# Fitting a minibinder to a lysine- and tyrosine-rich face of serine acetyltransferase

Lysines and tyrosines pose a double problem for a binder. Each offers a greasy surface to pack against, and each ends in a polar group that needs water or a partner. This site on serine acetyltransferase, mostly helical with a stretch of loop, mixes both with aliphatic side chains, so a binder has to bury carbon without stranding charges and hydroxyls.

Target sequence: MIKTKKDLKYYLEQDKKSLGIKRKKPKLFSDDVWKFEIALRHREYYMNSQEGIKIVKKIKYYYWTLKYHHYSVKYGFYIPANVCREGLQINHTGLLVINDNARIGKNLDIHQGVNIGINIDPNKAPRIGDNVFIGPGAKIFGDIEIADNIAIAAGSVVNKSFTTPNVTIGGVPARVINSSKGNPYIKESLE

Starting binder, 63 residues: MAEKVLKILDKLGEFDDDDSDVFVKLVLKLQKKNGKSGLEALKKMSDEQIIEAYNAIKEEMKS

Backbone model:
């Protein structure tokens, strides 16, 4: 959760690293995902922070929420604040929906067409660990847990927990399809 | 109104807190001038008025 300017700086740098970007600012006509993530993280900061002057924070929260909403609609993202930890890697623009009650660890690597949602109970969404890869079109839903370093194959329907880390799961419904290989794209965090 | 401001800010290509500082100054200046909500005053401005006011404040902050 981003509560301080130090937290904000850290999240922005980890997101940037995960996107493989070394430039200081987004390009005018590209860097679509990066623009969205910058807005997401600033919105999280101004939503959660107790720092600074109240009226200034309210105006900045409004500003960054407008940018966040603009890019959400433009690129097809529904990714709520305070759901994804640092190092968020969205690989492509396109419809991507994550429930408000989901909790996802650092270095999520996610493709388009993914839905992370509730089933019957709106208060019970997936809890996903660190360094998880989610292939295009996967559907992950319900009161379930996904362990660290799991790779989820494209088009999978994940409706139960997978608590063994470092495996590949896939299929409809998903099962362990490789017990000796997890996410091959695990990234180092900045320190 | 919100979409208009966003299109302007998107064309300017700024994606850091410097951008938000300019916006804060704009809203507070409008609030002081009108004696009520600066955001409501902003909603009544044309796109061209917003661009001109935003750029004027941005230039003031560079000096």
């Amino acid at each position: 959760m981003i509560k301080t300017k130090k937290d904000l700086k850290y999240y922005l740098e980890q997101d940037k690293k995960s996107l493989g970007i070394k430039r200081k600012k987004p390009k005018l006509f590209s860097d679509d995902v990066w623009k969205f993530e910058i807005a997401l993280r600033h919105r999280e900061y101004y939503m959660n922070s107790q720092e600074g002057i109240k009226i200034v924070k309210k105006i900045k929260y409004y500003y960054w929420t407008l940018k966040y909403h603009h890019y959400s609609v433009k690129y097809g993202f529904y990714i709520p604040a305070n759901v994804c930890r640092e190092g968020l890697q969205i690989n492509h623009t396109g419809l991507l929906v994550i429930n408000d009650n989901a909790r996802i660890g650092k270095n999520l690597d996610i493709h388009q067409g993914v839905n992370i949602g509730i089933n019957i109970d709106p208060n019970k969404a997936p809890r996903i660990g660190d360094n998880v890869f989610i292939g295009p079109g996967a559907k992950i839903f319900g009161d379930i847990e996904i362990a660290d370093n799991i790779a989820i194959a494209a088009g999978s329907v994940v409706n139960k927990s997978f608590t063994t880390p470092n495996v590949t799961i896939g299929g409809v419904p998903a099962r362990v399809i490789n017990s000796s290989k997890g996410n091959p794209y695990i990234k180092e965090s900045l320190e | 109104m919100a979409e208009k401001v966003l299109k302007i800010l998107d064309k300017l290509g700024e994606f850091d807190d410097d951008d938000s500082d300019v916006f804060v100054k704009l809203v507070l200046k409008l609030q002081k001038k009108n004696g009520k909500s600066g955001l409501e005053a902003l909603k009544k401005m044309s796109d061209e008025q917003i661009i001109e006011a935003y750029n004027a404040i941005k230039e003031e902050m560079k000096s």

Every structure and outcome here comes from computation, and no affinity has been measured. A script picks the edits, and each design is built on and compared with the incumbent, the best design so far. Edits always refer to the binder, and target residues are labelled as such.

## 1. V24I and V27T

Both valines sit in the binder's second helix. V24 packs against target V56, I59 and K60, and V27 against target I59. The predicted effect is negative, and the starting design remains the incumbent.

The model cannot place this variant with confidence. Isoleucine may crowd the patch, or threonine may bring a hydroxyl to a greasy spot, but the pair cannot be separated.

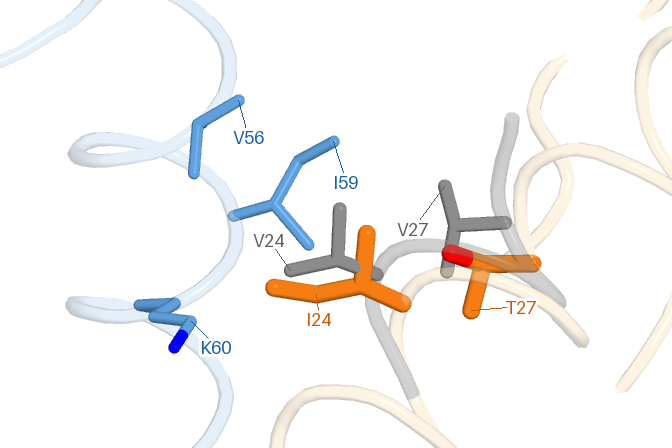
V24I and V27T beside target V56, I59 and K60, with old side chains in gray, new ones in orange and target residues in blue. Each close-up shows one of several predicted models, with close polar atoms joined by dashes; the text goes by what most predictions agree on, which may be fewer bonds.

## 2. S20W

S20, also in helix 2, hydrogen bonds to target K60 and nestles against it and target Y63. With tryptophan here, the design is expected to be a much weaker binder, and the edit is dropped.

No reliable pose emerges. The likely trouble is that a large ring does not fit where serine did, and the hydroxyl that paired with the lysine is gone.

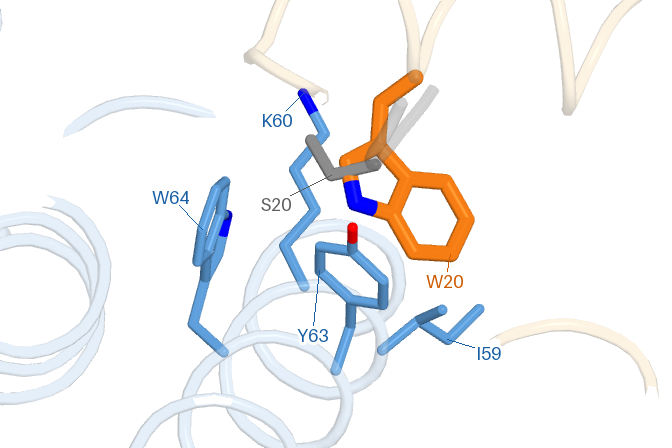
S20W with target I59, K60, Y63 and W64.

## 3. L6I and D19G

L6 in helix 1 rests on target L66 and K67, while D19 in helix 2 only grazes target Y63 and K67. The result is a better predicted binder, and it becomes the incumbent.

I6 keeps leucine's partners and adds target H70, and G19 just brushes target Y63. Elsewhere, binder E14 loses its salt bridge to target K25, and binder F15 leaves target I38 and Y71. The contacts do not clearly explain the gain, and neither edit can claim it alone.

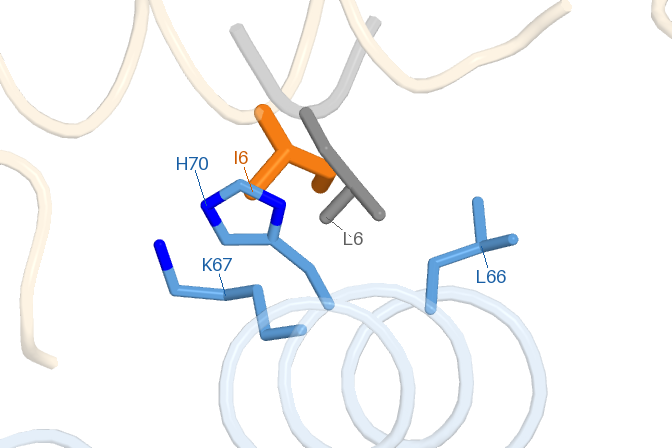
L6I with target L66, K67 and H70.

## 4. D17E

In helix 2, D17 forms a salt bridge with target K5, hydrogen bonds to target Y46 and W64, and packs on that tyrosine. The modelled interaction gets stronger with glutamate, so E17 is carried forward.

E17 keeps those contacts, adds a salt bridge to target K60 and packs on target H42. The extra methylene probably lets the same negative charge reach both lysines.

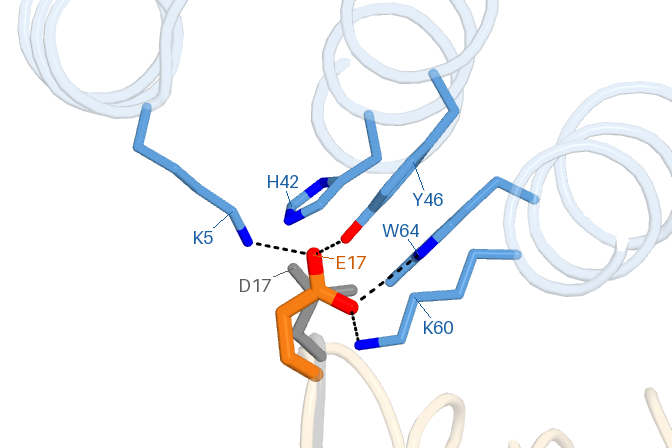
D17E among target K5, H42, Y46, K60 and W64.

## 5. K43I and I51P

K43 in helix 3 leans on target Y62, and I51 in helix 4 has no lasting contact with the target. Together the edits have a positive predicted effect, and both join the incumbent.

I43 hardly reaches the tyrosine, and P51 stays clear of the target. Binder L9 and F23 also lose packing on target Y63 and Y62, respectively. Nothing in these contacts accounts for the improvement.

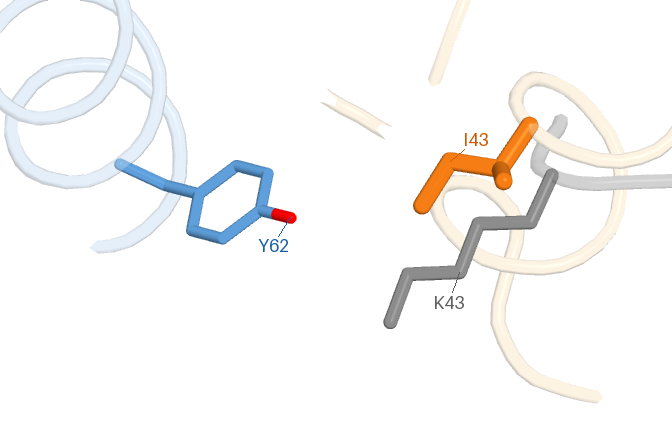
K43I near target Y62, with the old binder laid onto the new pose.

## 6. S20R

In the incumbent, S20 hydrogen bonds to target K60 and packs against target K60, Y63 and W64. Arginine makes this a far poorer predicted binder, and serine stays.

There is no trustworthy pose to inspect. A positive charge next to the target's lysines could be repelled, but neutral tryptophan also fares badly, so bulk or the missing hydroxyl is the more economical explanation.

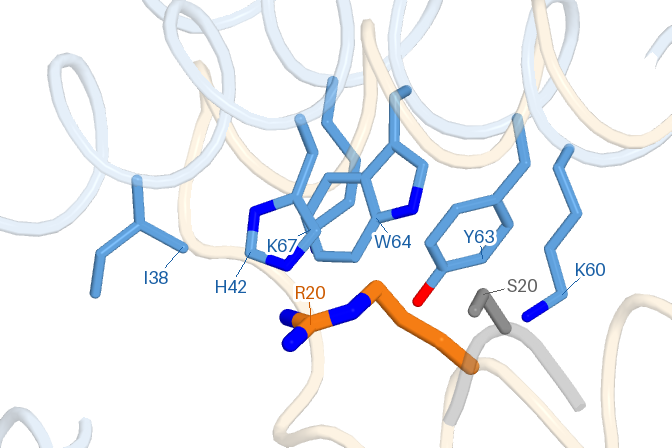
S20R, laid onto the earlier design's pose, with target I38, H42, K60, Y63, W64 and K67.

## 7. A2W

A2, at the start of helix 1, touches target L66. The modelled interaction gets weaker with tryptophan, leaving the incumbent in place.

W2 packs on target Y62 and L66 and hydrogen bonds to the tyrosine. Binder L9 regains target Y63, while binder F15 loses target L28. The ring may shift how the binder sits, though the contacts give no clear cause. Touching more of the target does not guarantee a better prediction.

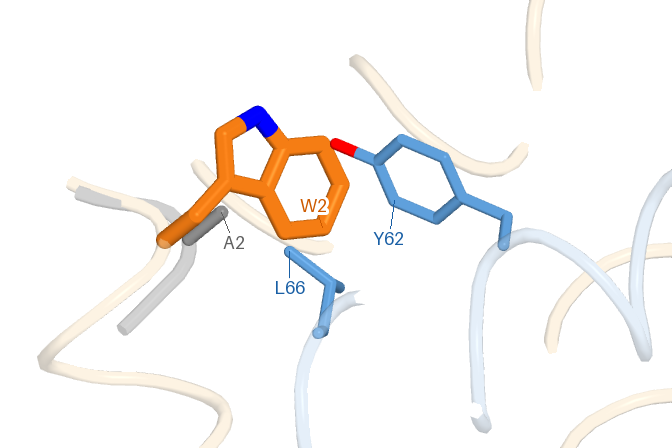
A2W with target Y62 and L66.

## 8. L9F and D10Q

These positions are neighbours in helix 1. L9 skims target Y63, while D10 makes a salt bridge with target K67 and both hydrogen bonds to and packs on target Y71. This design is expected to be a weaker binder and is set aside.

F9 packs on target Y63, and binder F23 regains target Y62. Q10 lies against target H70, without aspartate's polar links. Losing the charge pair plausibly outweighs the added packing, although the phenylalanine could also be responsible.

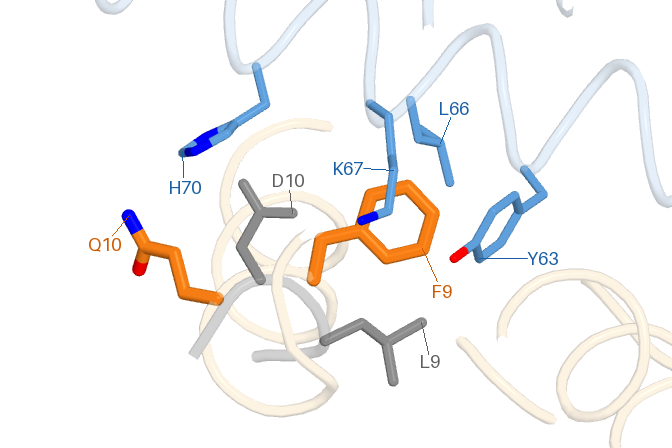
D10Q and L9F with target Y63, L66, K67 and H70, the old binder laid onto the new pose.

## 9. K4R and K25E

Neither binder lysine, K4 in helix 1 or K25 in helix 2, contacts the target steadily. The pair yields a better predicted binder, which takes over as the incumbent.

The new side chains make no steady contact either, so the interface offers no direct explanation. A more negative binder might suit this lysine-rich site, but that is conjecture, and neither edit is tested alone.

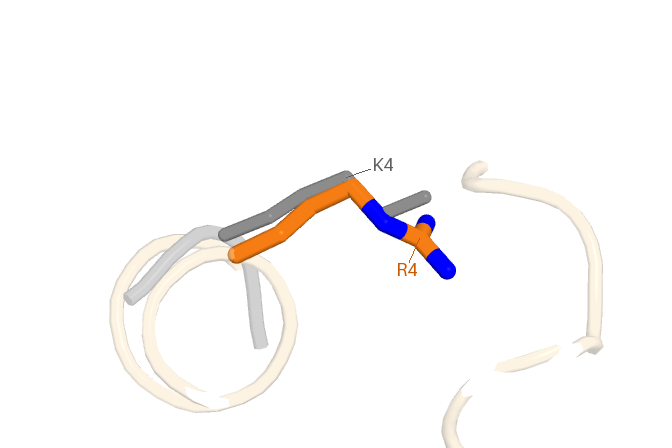
K4R, with no target residue close enough to be drawn.

## 10. V5M and V24A

V5 in helix 1 has no regular target partner, whereas V24 lies on target V56, I59 and K60. The predicted effect is strongly negative, and neither edit is kept.

A24 no longer reaches target V56. M5 lands on target L66, and contacts along helix 1 rearrange: A2 loses that leucine, I6 trades target Y63 and K67 for H70, and L9 gains target Y63 and L66. Either thinner packing at 24 or this rearrangement could be the cause.

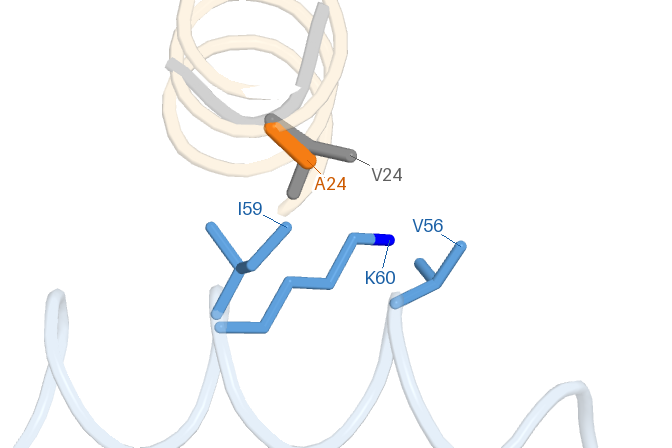
V24A with target V56, I59 and K60.

## 11. E17M and S20L

E17 bridges target K5 and K60 and hydrogen bonds to target H42 and Y46. S20 hydrogen bonds to the same K60, beside target Y63 and W64. With both replaced, the modelled interaction gets much weaker, and the incumbent stands.

M17 makes only glancing contact with target K60. L20 retains serine's packing partners but cannot make its hydrogen bond. Stripping polar partners from this cluster is the likely cost, though each edit's share is unknown.

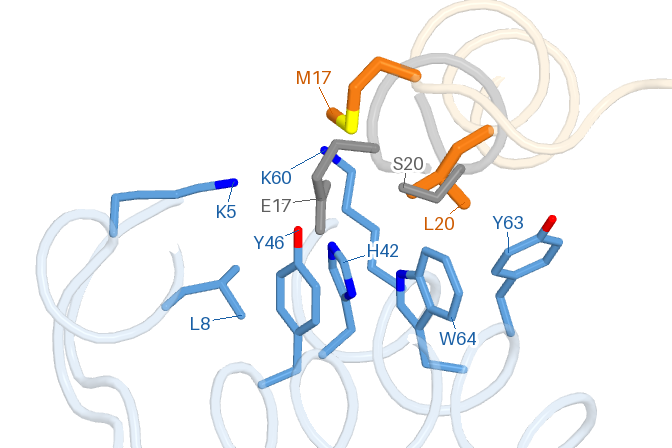
S20L and E17M with target K5, L8, H42, Y46, K60, Y63 and W64.

## 12. I6Y

I6 now sits against target Y63, L66 and K67. Tyrosine gives a much poorer predicted binder, so isoleucine is retained.

Y6 holds target L66 and K67 but exchanges Y63 for H70. Binder E14 gains a backbone hydrogen bond with target Y63, and binder F15 gains packing on target Y71. The ring may be too large for a spot that accepts leucine and isoleucine, pushing the binder into a less favorable seat.

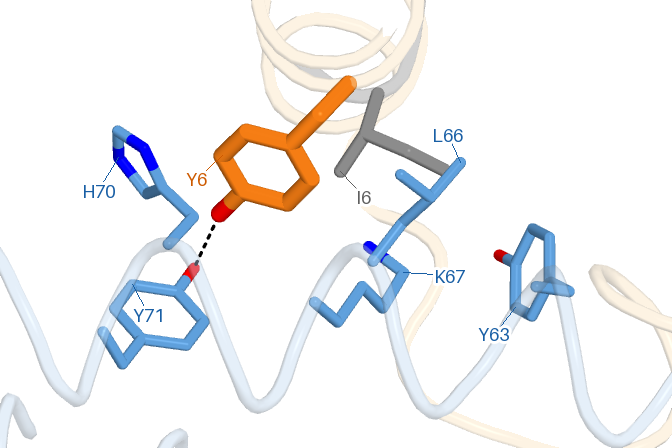
I6Y with target Y63, L66, K67, H70 and Y71.

## 13. V5M

This time V5, which lacks a steady target contact, changes alone. The design is expected to be a far weaker binder and is discarded.

As in design 10, M5 takes target L66, binder A2 loses it, and binder I6 swaps target Y63 and K67 for H70. The longer side chain seems to dislodge helix 1. Since V5M suffices for a large predicted loss, design 10 says little about V24A.

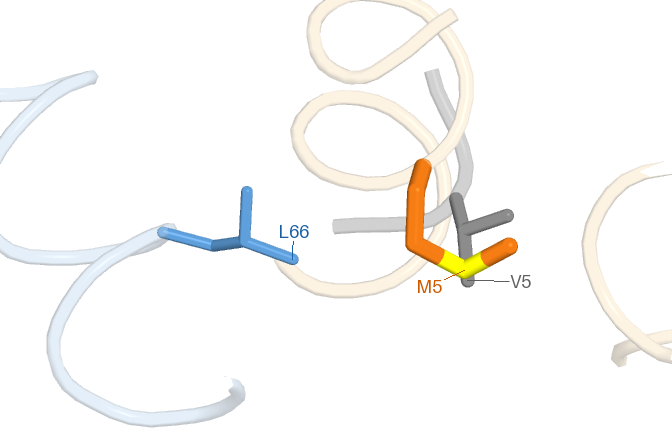
V5M with target L66.

## 14. L12I and N55Q

Neither L12 in helix 1 nor N55 in helix 4 has a stable contact with the target. The predicted effect is negative and large, and the incumbent is unchanged.

The replacements also stay off the target, yet binder I6 moves from target Y63 to H70, and binder E3 gains a hydrogen bond to target H69. A change in the binder's own packing may be reaching the interface, but the contacts leave the cause unresolved.

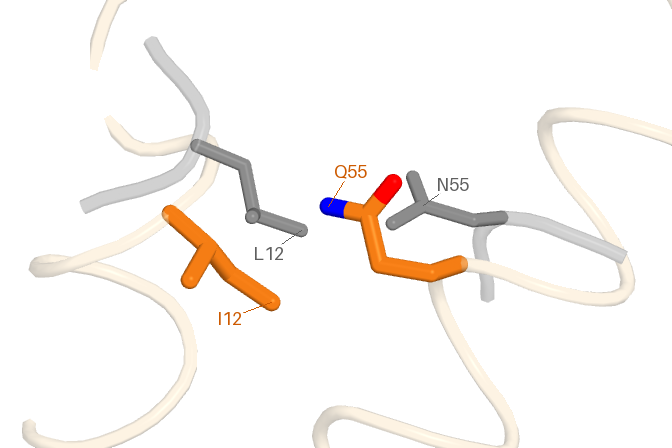
L12I and N55Q, with no target residue close enough to be drawn.

## 15. K11I

K11 in helix 1 lightly brushes target L28. The modelled interaction gets weaker with isoleucine, and the edit is not adopted.

I11 touches that leucine just as faintly. The edit appears to give up a soluble, helix-friendly residue for no new packing, though the contacts do not explain the decline.

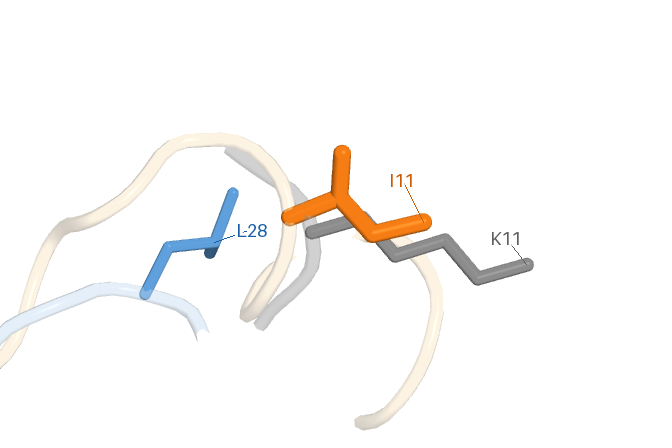
K11I with target L28.

## What this target wants

The best design overall is design 9, carrying K4R, L6I, D17E, D19G, K25E, K43I and I51P. It is a far better predicted binder than the start, with a confidently modelled interface.

Final sequence: MAERVIKILDKLGEFDEDGSDVFVELVLKLQKKNGKSGLEALIKMSDEQIPEAYNAIKEEMKS

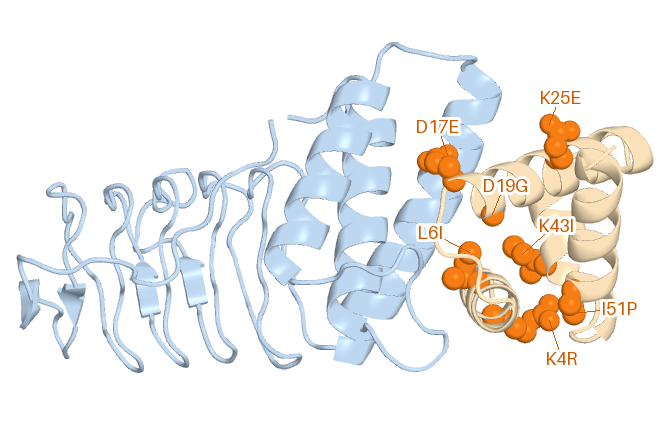
The final complex, with the target in pale blue, the binder in pale orange and side chains that differ from the start as orange spheres.

The predictions favor acidic side chains facing the target's lysines. The clearest case is glutamate at binder position 17, which reaches target K5 and K60 and hydrogen bonds to target H42 and Y46. Binder D10 pairs with target K67 and Y71, and binder D21, never edited, with target K60. Position 20 appears to need a small polar residue such as serine.

Around these polar contacts, the predictions favor snug hydrophobic packing. Binder A2 and I6 cover target L66, with I6 also on target Y63 and K67. Binder F23, V24, V27 and L28 gather around target I59, while binder F15 rests on target P26 and K35, and binder L39 on target Y62. Several of these are untested, so their roles rest on the modelled structure alone.

The predictions disfavor added bulk at binder positions 2, 5, 6 and 20, isoleucine at 11, and designs that remove the acid at 10 or 17, although those acids are only removed alongside other edits. Residues away from the interface also deserve care, since changing them can move the prediction in either direction.